Client: My target is a Coat F domain-containing protein from Clostridia: MPLTQAELMQLRENLSSELLMIQKCGVYAAQCTDPQLKQLFSSLQQAHQRHYNTLMRHLGGQQLM

My starting binder is an antibody Fv: VH: QVQLVESGGGLIQPGGSLRLSCAVSGFTLSNALMTWVRQAPGKGLEWVSVIFIAGNTNYADSVVGRFTISRDNSKNTLYLQMNSLRAEDTAVYYCASIESPDDGDDVFAYWGQGTLVTVSS VL: DIQMTQSPSTLSASVGDRVTITCRASQSIFNFLAWYQQKPGKAPKLLIYDASKLQSGVPSRFSGSGSGTEFTLTISSLQPDDFATYYCQQEKNILRITFGQGTKVDIK

Predicted starting complex, target first:
């Protein structure tokens, strides 16, 4: 079943959100001095990267603007 | 039972064209991320191309502009159109469903047995 | 592109040996790494995914470990069926898939 235009828009918005979260969590982990919190942000980053890859299987790197 | 069967390989002169086919059974190929991977004789694995579920594509730098991945969903068949072939394109070509696993989902990594393309004068 | 480097390129081992193969990524790939086994004239066969998860039907003597940039495939007690070439593959960037160059495991 091909995706509707609304479904494509939601997928693009979700990809952009996941990419932003990957970037933010990476920055937070790098800036954080508490080891447990640093590990939490790194774990969150990995989870967001996995969600991004799941969505990317559909679109394959289309512009996310 | 999942099965991927490549065909269309053979001997071709440089500059020639060849279309490879990959007949898929056991799953609907348009629901999967599908790839071509090649292996030159005695060498390692080299990714060639990918087609994503929505139908957009990407290519290795060594083949971009010359090769086109496509699929025919009514025949459940993946294709690789190879144009302007060069000696360095000589390889066994595999079609594959290579997927990143995630937590809680089944992981499938299916490969065909390959088809040989020889580009020689 | 994410470059994947395996070591050693070849190794010789006897049945019963513990064999260790290393894969290094040029940037962090978290745990997004797969291991494949390939025998001459055959297609690659998936062994390990997510760095450490054993694919269905793969013997438990195979194990994977690591995260970030350093990964290890271990065969705890080498069997005759295990003489093959092994490849790692990063699964982080699915737009540009890359493999390690391979490690050939030969009989000593």
């Amino acid at each position: 079943m091909p995706l509707t235009q609304a479904e494509l828009m939601q997928l693009r918005e979700n990809l952009s959100s996941e990419l932003l979260m990957i970037q933010k969590c990476g920055v937070y982990a790098a800036q954080c001095t508490d080891p447990q919190l640093k590990q939490l942000f790194s774990s969150l980053q990995q989870a967001h990267q996995r969600h991004y890859n799941t969505l990317m299987r559909h679109l394959g790197g289309q512009q996310l603007m | 039972q999942v099965q991927l069967v490549e065909s269309g390989g053979g001997l071709i002169q440089p500059g020639g064209s060849l279309r490879l086919s990959c007949a898929v059974s056991g799953f609907t190929l348009s629901n999967a991320l599908m790839t071509w991977v090649r292996q030159a004789p005695g060498k390692g694995l080299e990714w060639v191309s990918v087609i994503f579920i929505a139908g957009n594509t990407n290519y290795a730098d060594s083949v971009v502009g010359r090769f086109t991945i496509s699929r025919d969903n009514s025949k459940n068949t993946l294709y690789l159109q190879m144009n302007s072939l060069r000696a360095e394109d000589t390889a066994v070509y595999y079609c594959a469903s290579i997927e990143s696993p995630d937590d809680g989902d089944d992981v499938f990594a299916y490969w065909g047995q390959g088809t040989l393309v020889t580009v020689s004068s | 592109d994410i470059q994947m480097t395996q070591s050693p390129s070849t190794l010789s081992a006897s049945v019963g040996d513990r064999v260790t193969i290393t894969c290094r990524a040029s940037q962090s790939i978290f745990n997004f790494l797969a291991w494949y086994q390939q025998k001459p004239g055959k297609a690659p066969k998936l062994l390990i995914y997510d760095a450490s998860k054993l694919q269905s039907g793969v013997p438990s003597r195979f194990s994977g470990s690591g995260s970030g940039t350093e990964f290890t495939l271990t065969i705890s007690s080498l069997q005759p069926d295990d003489f093959a070439t092994y490849y790692c593959q990063q699964e982080k960037n699915i737009l540009r898939i890359t493999f390690g160059q391979g490690t050939k495991v030969d009989i000593k």

How does it sit?

Consultant: Every structure and binding change here is a computed prediction, not an observation. Numbering runs sequentially along each chain, and binder residues are marked heavy or light.

The Fv covers a mostly helical stretch from target Gln45 to Gly61. Light Phe30 and Phe32 rest against target Gln46 and Gln49, and light Asp50 forms a salt bridge with target Arg50. Farther along, heavy Leu33, Phe52 and Ile53 and light Ile94 surround target Arg57, while heavy Ile53 and Ala54 pair their backbones with target Arg57 and His58.

Client: Is binding lost with heavy Asn56Arg, Ser100Thr and Pro101Gln plus light Leu95Phe?

Consultant: No, it's predicted to be preserved, and the start remains the incumbent, our best so far. Heavy Arg56 keeps a hydrogen bond to the backbone of target Gly60 but drops the one to Leu59. Heavy Thr100 still bonds to target Arg57, heavy 101 contributes little contact either way, and light Phe95 still covers target Met56 and Gly60.

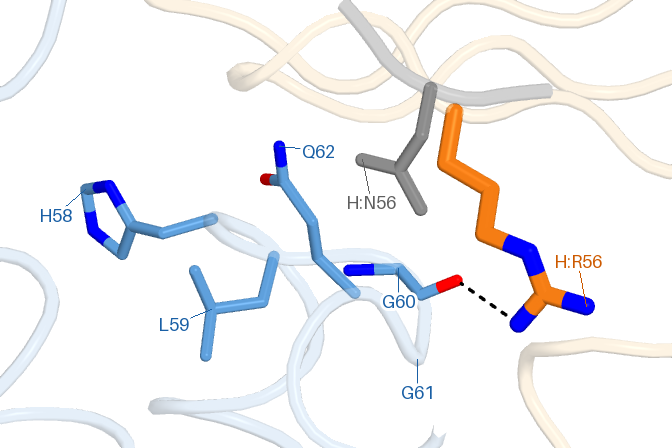
Heavy Asn56Arg beside target Leu59, Gly60 and Gly61, with the old side chain gray, the new one orange and target residues blue. Dashes in these pictures mark polar contacts in a single prediction; a bond that most other predictions lack is treated as absent in the text.

Client: Quick sanity check on heavy Leu33Arg and Asp102Ala with light Asn31Val and Leu95Arg: gain, loss, or wash?

Consultant: A predicted loss. The mutant can't be placed reliably, so any reason is inference. Heavy Leu33 lies against target Arg57, where another positive charge may be repelled, and the mutations at heavy 102 and light 31 remove hydrogen-bonding side chains.

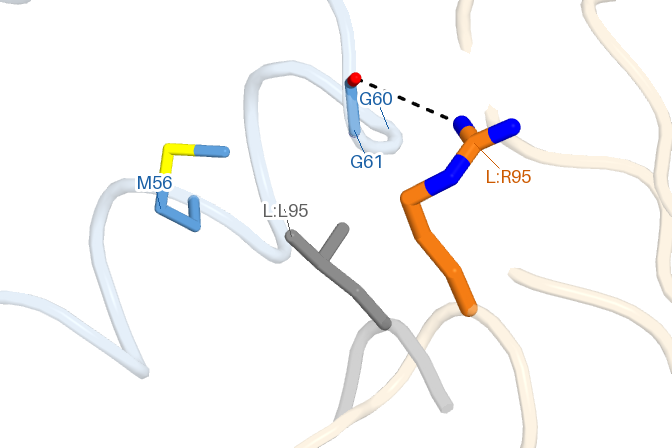
Light Leu95Arg with target Met56, Gly60 and Gly61.

Client: Are heavy Ile53Leu and light Leu95Pro likely to make the binder stickier?

Consultant: No, it's expected to be less sticky, and its position is uncertain. In the incumbent, heavy Ile53 touches target Arg57 and His58, and light Leu95 covers target Met56, Gly60 and Gly61. Proline may shrink that cover or bend the loop, but neither mutation is tested alone.

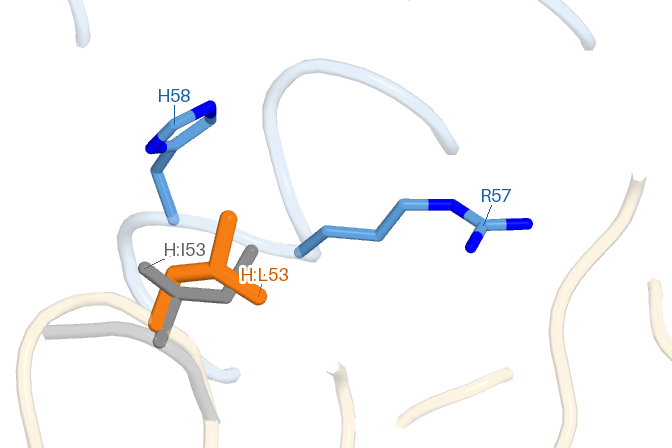
Heavy Ile53Leu with target Arg57 and His58.

Client: Do we lose binding with heavy Leu33Ser and Ser100Thr plus light Phe30Leu and Asn31Asp?

Consultant: Yes, predicted binding declines, with no trustworthy structure to explain it. Smaller side chains could weaken the packing of heavy 33 against target Arg57 and of light 30 against target Gln45, Gln46 and Gln49.

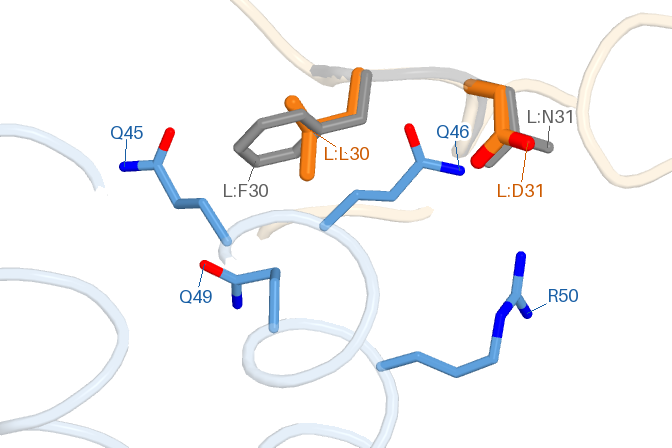
Light Phe30Leu and Asn31Asp, overlaid on the earlier pose, with target Gln45, Gln46, Gln49 and Arg50.

Client: Gain, loss, or wash for heavy Ala32Tyr and Ile98Leu with light Leu95Pro and Arg96Thr?

Consultant: A computed loss, with the binding arrangement unresolved. Of the four original residues, only light Leu95 steadily touches the target. Proline there again accompanies a decline, although the other mutations could disturb how the loops are supported.

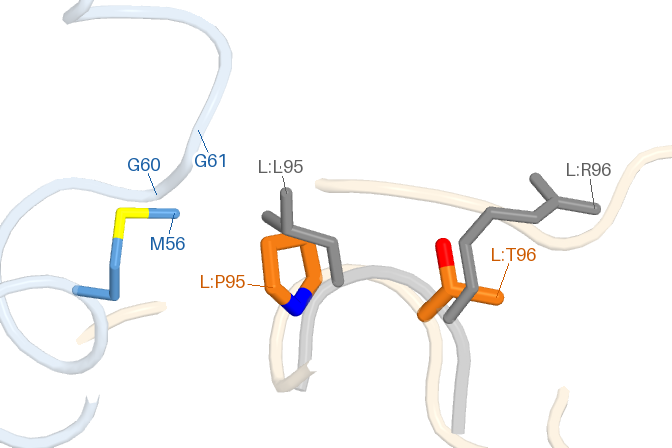
Light Leu95Pro and Arg96Thr with target Met56, Gly60 and Gly61.

Client: Would heavy Phe52Ile, Ile53Met, Ala54Glu and Asp103Thr make it stickier?

Consultant: No, likely less sticky, by the prediction. The new contacts are unknown. Heavy 52 to 54 normally fit against target Arg57 through Gly60, so replacing all three may upset both the packing and the backbone pairing.

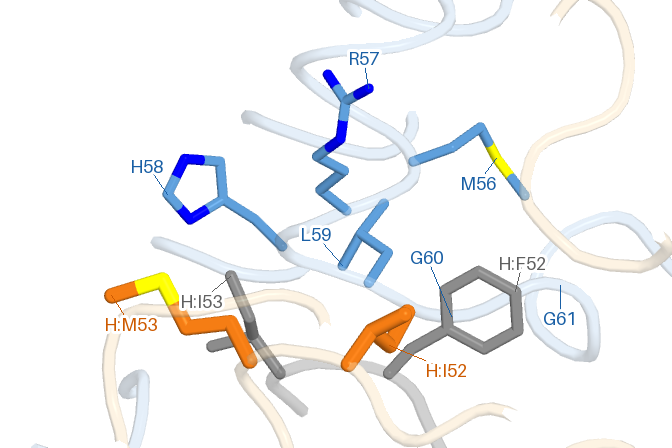
Heavy Phe52Ile and Ile53Met with target Met56 through Gly61.

Client: Is binding lost with heavy Ala54Thr and light Lys92Arg?

Consultant: No, modelled binding is about the same. Heavy Thr54 adds hydrogen bonds to the backbone of target His58 and Leu59, and light Arg92 adds one to target Gln49. These may merely replace bonds to water. The incumbent stays.

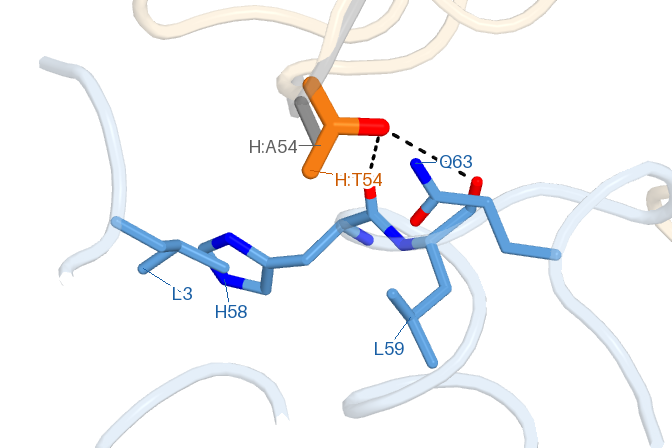
Heavy Ala54Thr with target Leu3, His58 and Leu59.

Client: Quick check on light Phe30Gly and Phe32Trp: gain, loss, or wash?

Consultant: A predicted loss, without a dependable pose. The two phenylalanines together cover target Gln45, Gln46, Gln49 and Arg50. Glycine removes one ring, and the bulkier tryptophan may not fit in place of the other.

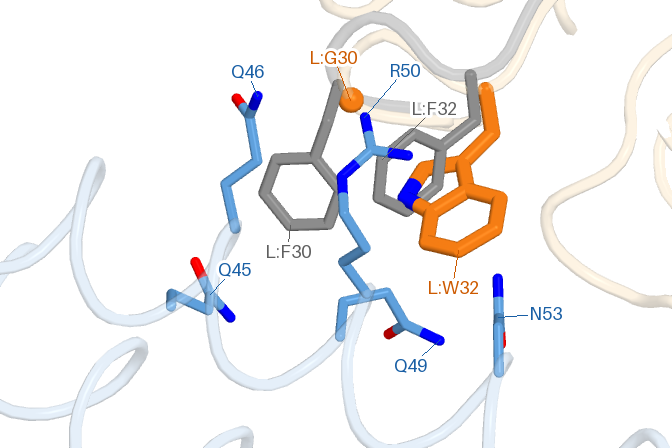
Light Phe30Gly and Phe32Trp, overlaid on the earlier pose, with target Gln45, Gln46, Gln49 and Arg50.

Client: Are heavy Asp105Pro and light Lys92Ile likely to make it stickier?

Consultant: Yes, it's predicted to be far stickier, and this mutant becomes the incumbent. Light Ile92 keeps lysine's packing against target Gln49 and backbone bond to Asn53. Heavy Pro105 only grazes target Arg50 and Arg57, where aspartate has no steady contact. Nearby, however, heavy Pro101 gains a backbone bond to target Arg57, and heavy Asp103 gains bonds to target Thr54. Proline may hold that loop in a useful shape, though the pair shares the credit. The gain comes despite light Asn31 losing its bonds to target Gln46 and Arg50.

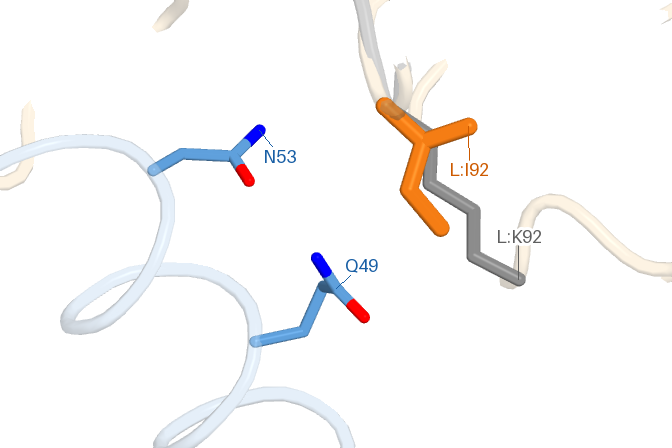
Light Lys92Ile with target Gln49 and Asn53.

Client: Is binding lost with heavy Ala54Lys and light Ile94Leu?

Consultant: Yes, predicted binding falls sharply. Heavy Lys54 keeps the backbone pairing and reaches target Leu3, but light Leu94 loses isoleucine's contact with target Met56. Heavy Asp103 also loses its bonds to target Thr54. Side-chain shape may matter at light 94, though the lysine could equally be responsible.

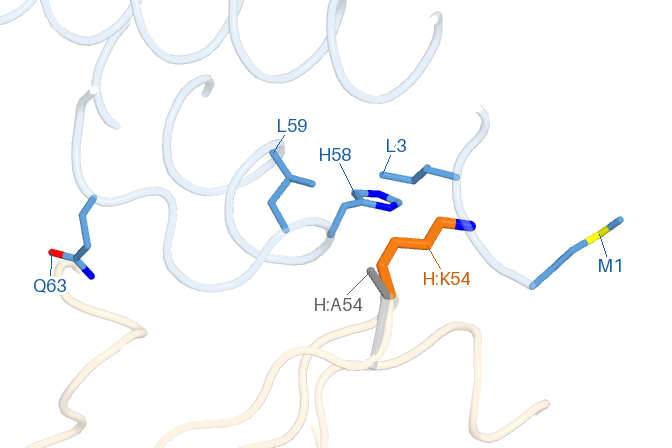
Heavy Ala54Lys with target Leu3, His58 and Leu59.

Client: Heavy Phe52Met and Asp103Glu: gain, loss, or wash?

Consultant: A large computed loss. Heavy Met52 still meets target Arg57 and Gly60 but misses Leu59, which the ring reaches. Heavy Glu103, one carbon longer than aspartate, gives up the bonds to target Thr54 and only brushes the helix. New contacts with target Arg57 elsewhere apparently don't compensate.

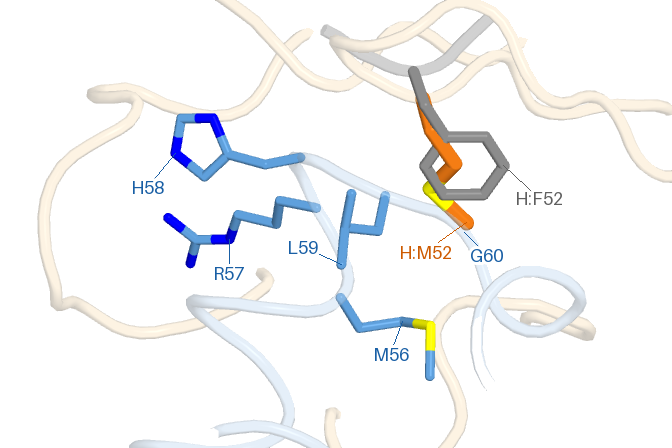
Heavy Phe52Met with target Met56 through Gly60.

Client: Should light Phe30Met and Leu95Asn make it stickier?

Consultant: Yes, it's expected to be stickier, and both carry into the new incumbent. Light Met30 covers the same three target glutamines as phenylalanine. Light Asn95 gives up target Met56 but hydrogen-bonds to the backbone of Gly61. Glycine leaves its backbone accessible, which may suit a small amide. Light Phe32 also picks up contact with target Gln46.

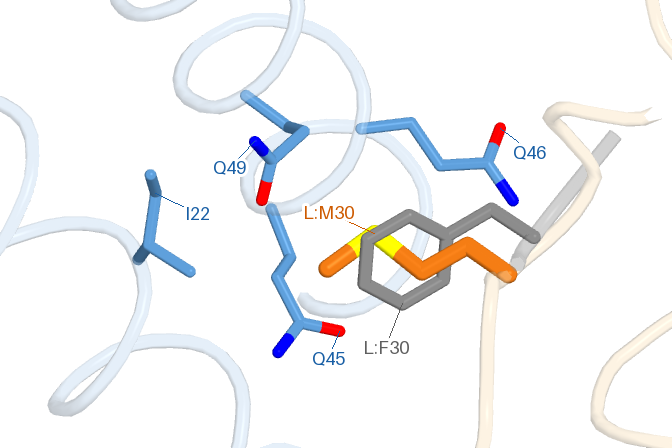
Light Phe30Met with target Ile22, Gln45, Gln46 and Gln49.

Client: Do we lose binding with heavy Asn56Arg plus light Phe32Tyr, Ile92Val and Asn95Leu?

Consultant: Yes, modelled binding declines. Replacing the two asparagines removes hydrogen bonds to the backbone of target Leu59 and Gly61. That may outweigh light Tyr32's new bond to the backbone of target Gln46, although heavy Arg56 also appears in an earlier neutral mutant. Light Val92 keeps isoleucine's contacts.

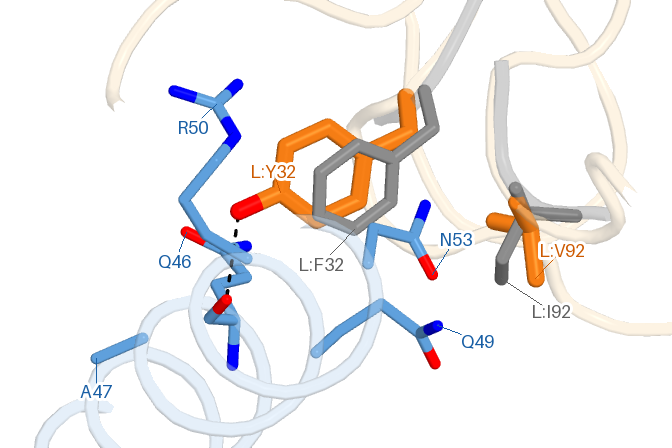
Light Phe32Tyr and Ile92Val with target Gln46, Gln49, Arg50 and Asn53.

Client: Sanity check on heavy Ile53Leu, Asn56Phe, Asp103Phe and Ala109Leu: gain, loss, or wash?

Consultant: A predicted gain, making this the incumbent. Heavy Asp103 by now only skims target Arg50, whereas phenylalanine lies across target Arg50, His51 and Thr54 and makes a backbone bond to Thr54. Heavy Phe56 trades a hydrogen bond for packing that spans target Leu59 and Gln62. Heavy Leu53 preserves the old contacts, and heavy 109 still makes no steady one. The broad rings plausibly help, but neither is isolated.

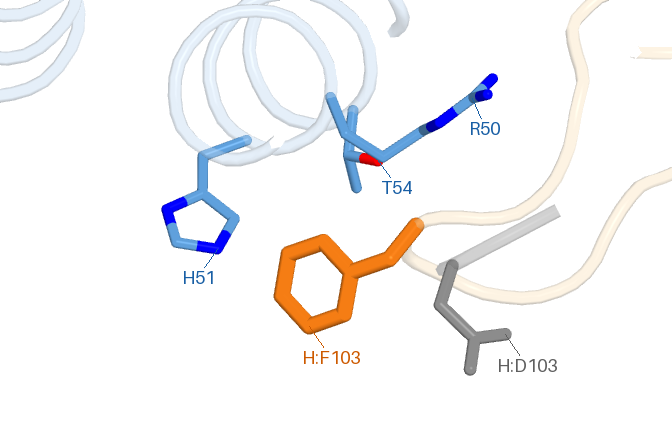
Heavy Asp103Phe with target Arg50, His51 and Thr54.

Client: Are heavy Leu53Asp and light Asn31Leu likely to make it stickier?

Consultant: No, it's predicted to be far less sticky. Heavy Asp53 gains a salt bridge with target Arg57 but loses the backbone pairing there and the packing against His58. Heavy Phe52 also loses target Leu59, and heavy Phe103 loses target Arg50. Light Leu31 sits more fully against target Gln46, yet the wider fit seems to suffer.

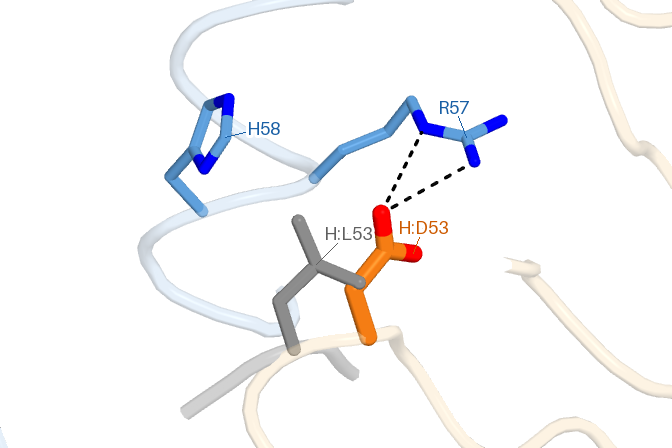
Heavy Leu53Asp with target Arg57 and His58.

Client: Which design comes out best?

Consultant: The last incumbent, predicted to bind far better than the start: VH: QVQLVESGGGLIQPGGSLRLSCAVSGFTLSNALMTWVRQAPGKGLEWVSVIFLAGFTNYADSVVGRFTISRDNSKNTLYLQMNSLRAEDTAVYYCASIESPDFGPDVFLYWGQGTLVTVSS VL: DIQMTQSPSTLSASVGDRVTITCRASQSIMNFLAWYQQKPGKAPKLLIYDASKLQSGVPSRFSGSGSGTEFTLTISSLQPDDFATYYCQQEININRITFGQGTKVDIK

It carries heavy Ile53Leu, Asn56Phe, Asp103Phe, Asp105Pro and Ala109Leu, with light Phe30Met, Lys92Ile and Leu95Asn. Its interface is modelled with confidence.

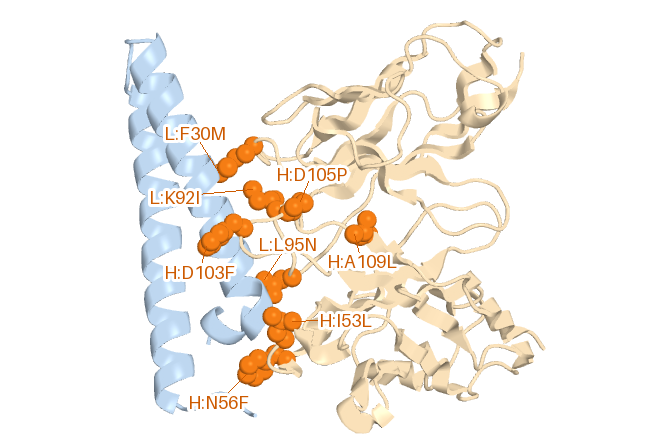
The final complex, with the target pale blue, the binder pale orange and side chains that differ from the start as orange spheres.

Client: So what does this target want from a binder?

Consultant: The predictions favor enclosing its two interface arginines. Target Arg57 takes nonpolar packing from heavy Leu33, Phe52 and Leu53 and light Ile94, backbone bonds from heavy 53, 100, 101 and 104, and a salt bridge from heavy Asp106. Target Arg50 takes rings at light 32 and heavy 103, with acids at light 50 and 91.

Around that core, they favor proline at heavy 105, an aromatic at heavy 56, nonpolar side chains at light 30 and 92, and a small hydrogen-bonding amide at light 95.

They disfavor mutants with charge at heavy 33, 53 or 54, proline at light 95, leucine at light 94, or no ring at heavy 52. Because the mutations come in groups, each preference is an inference. Above all, they argue against adding a hydrogen bond or salt bridge at the expense of the packing and backbone pairing around target Arg57.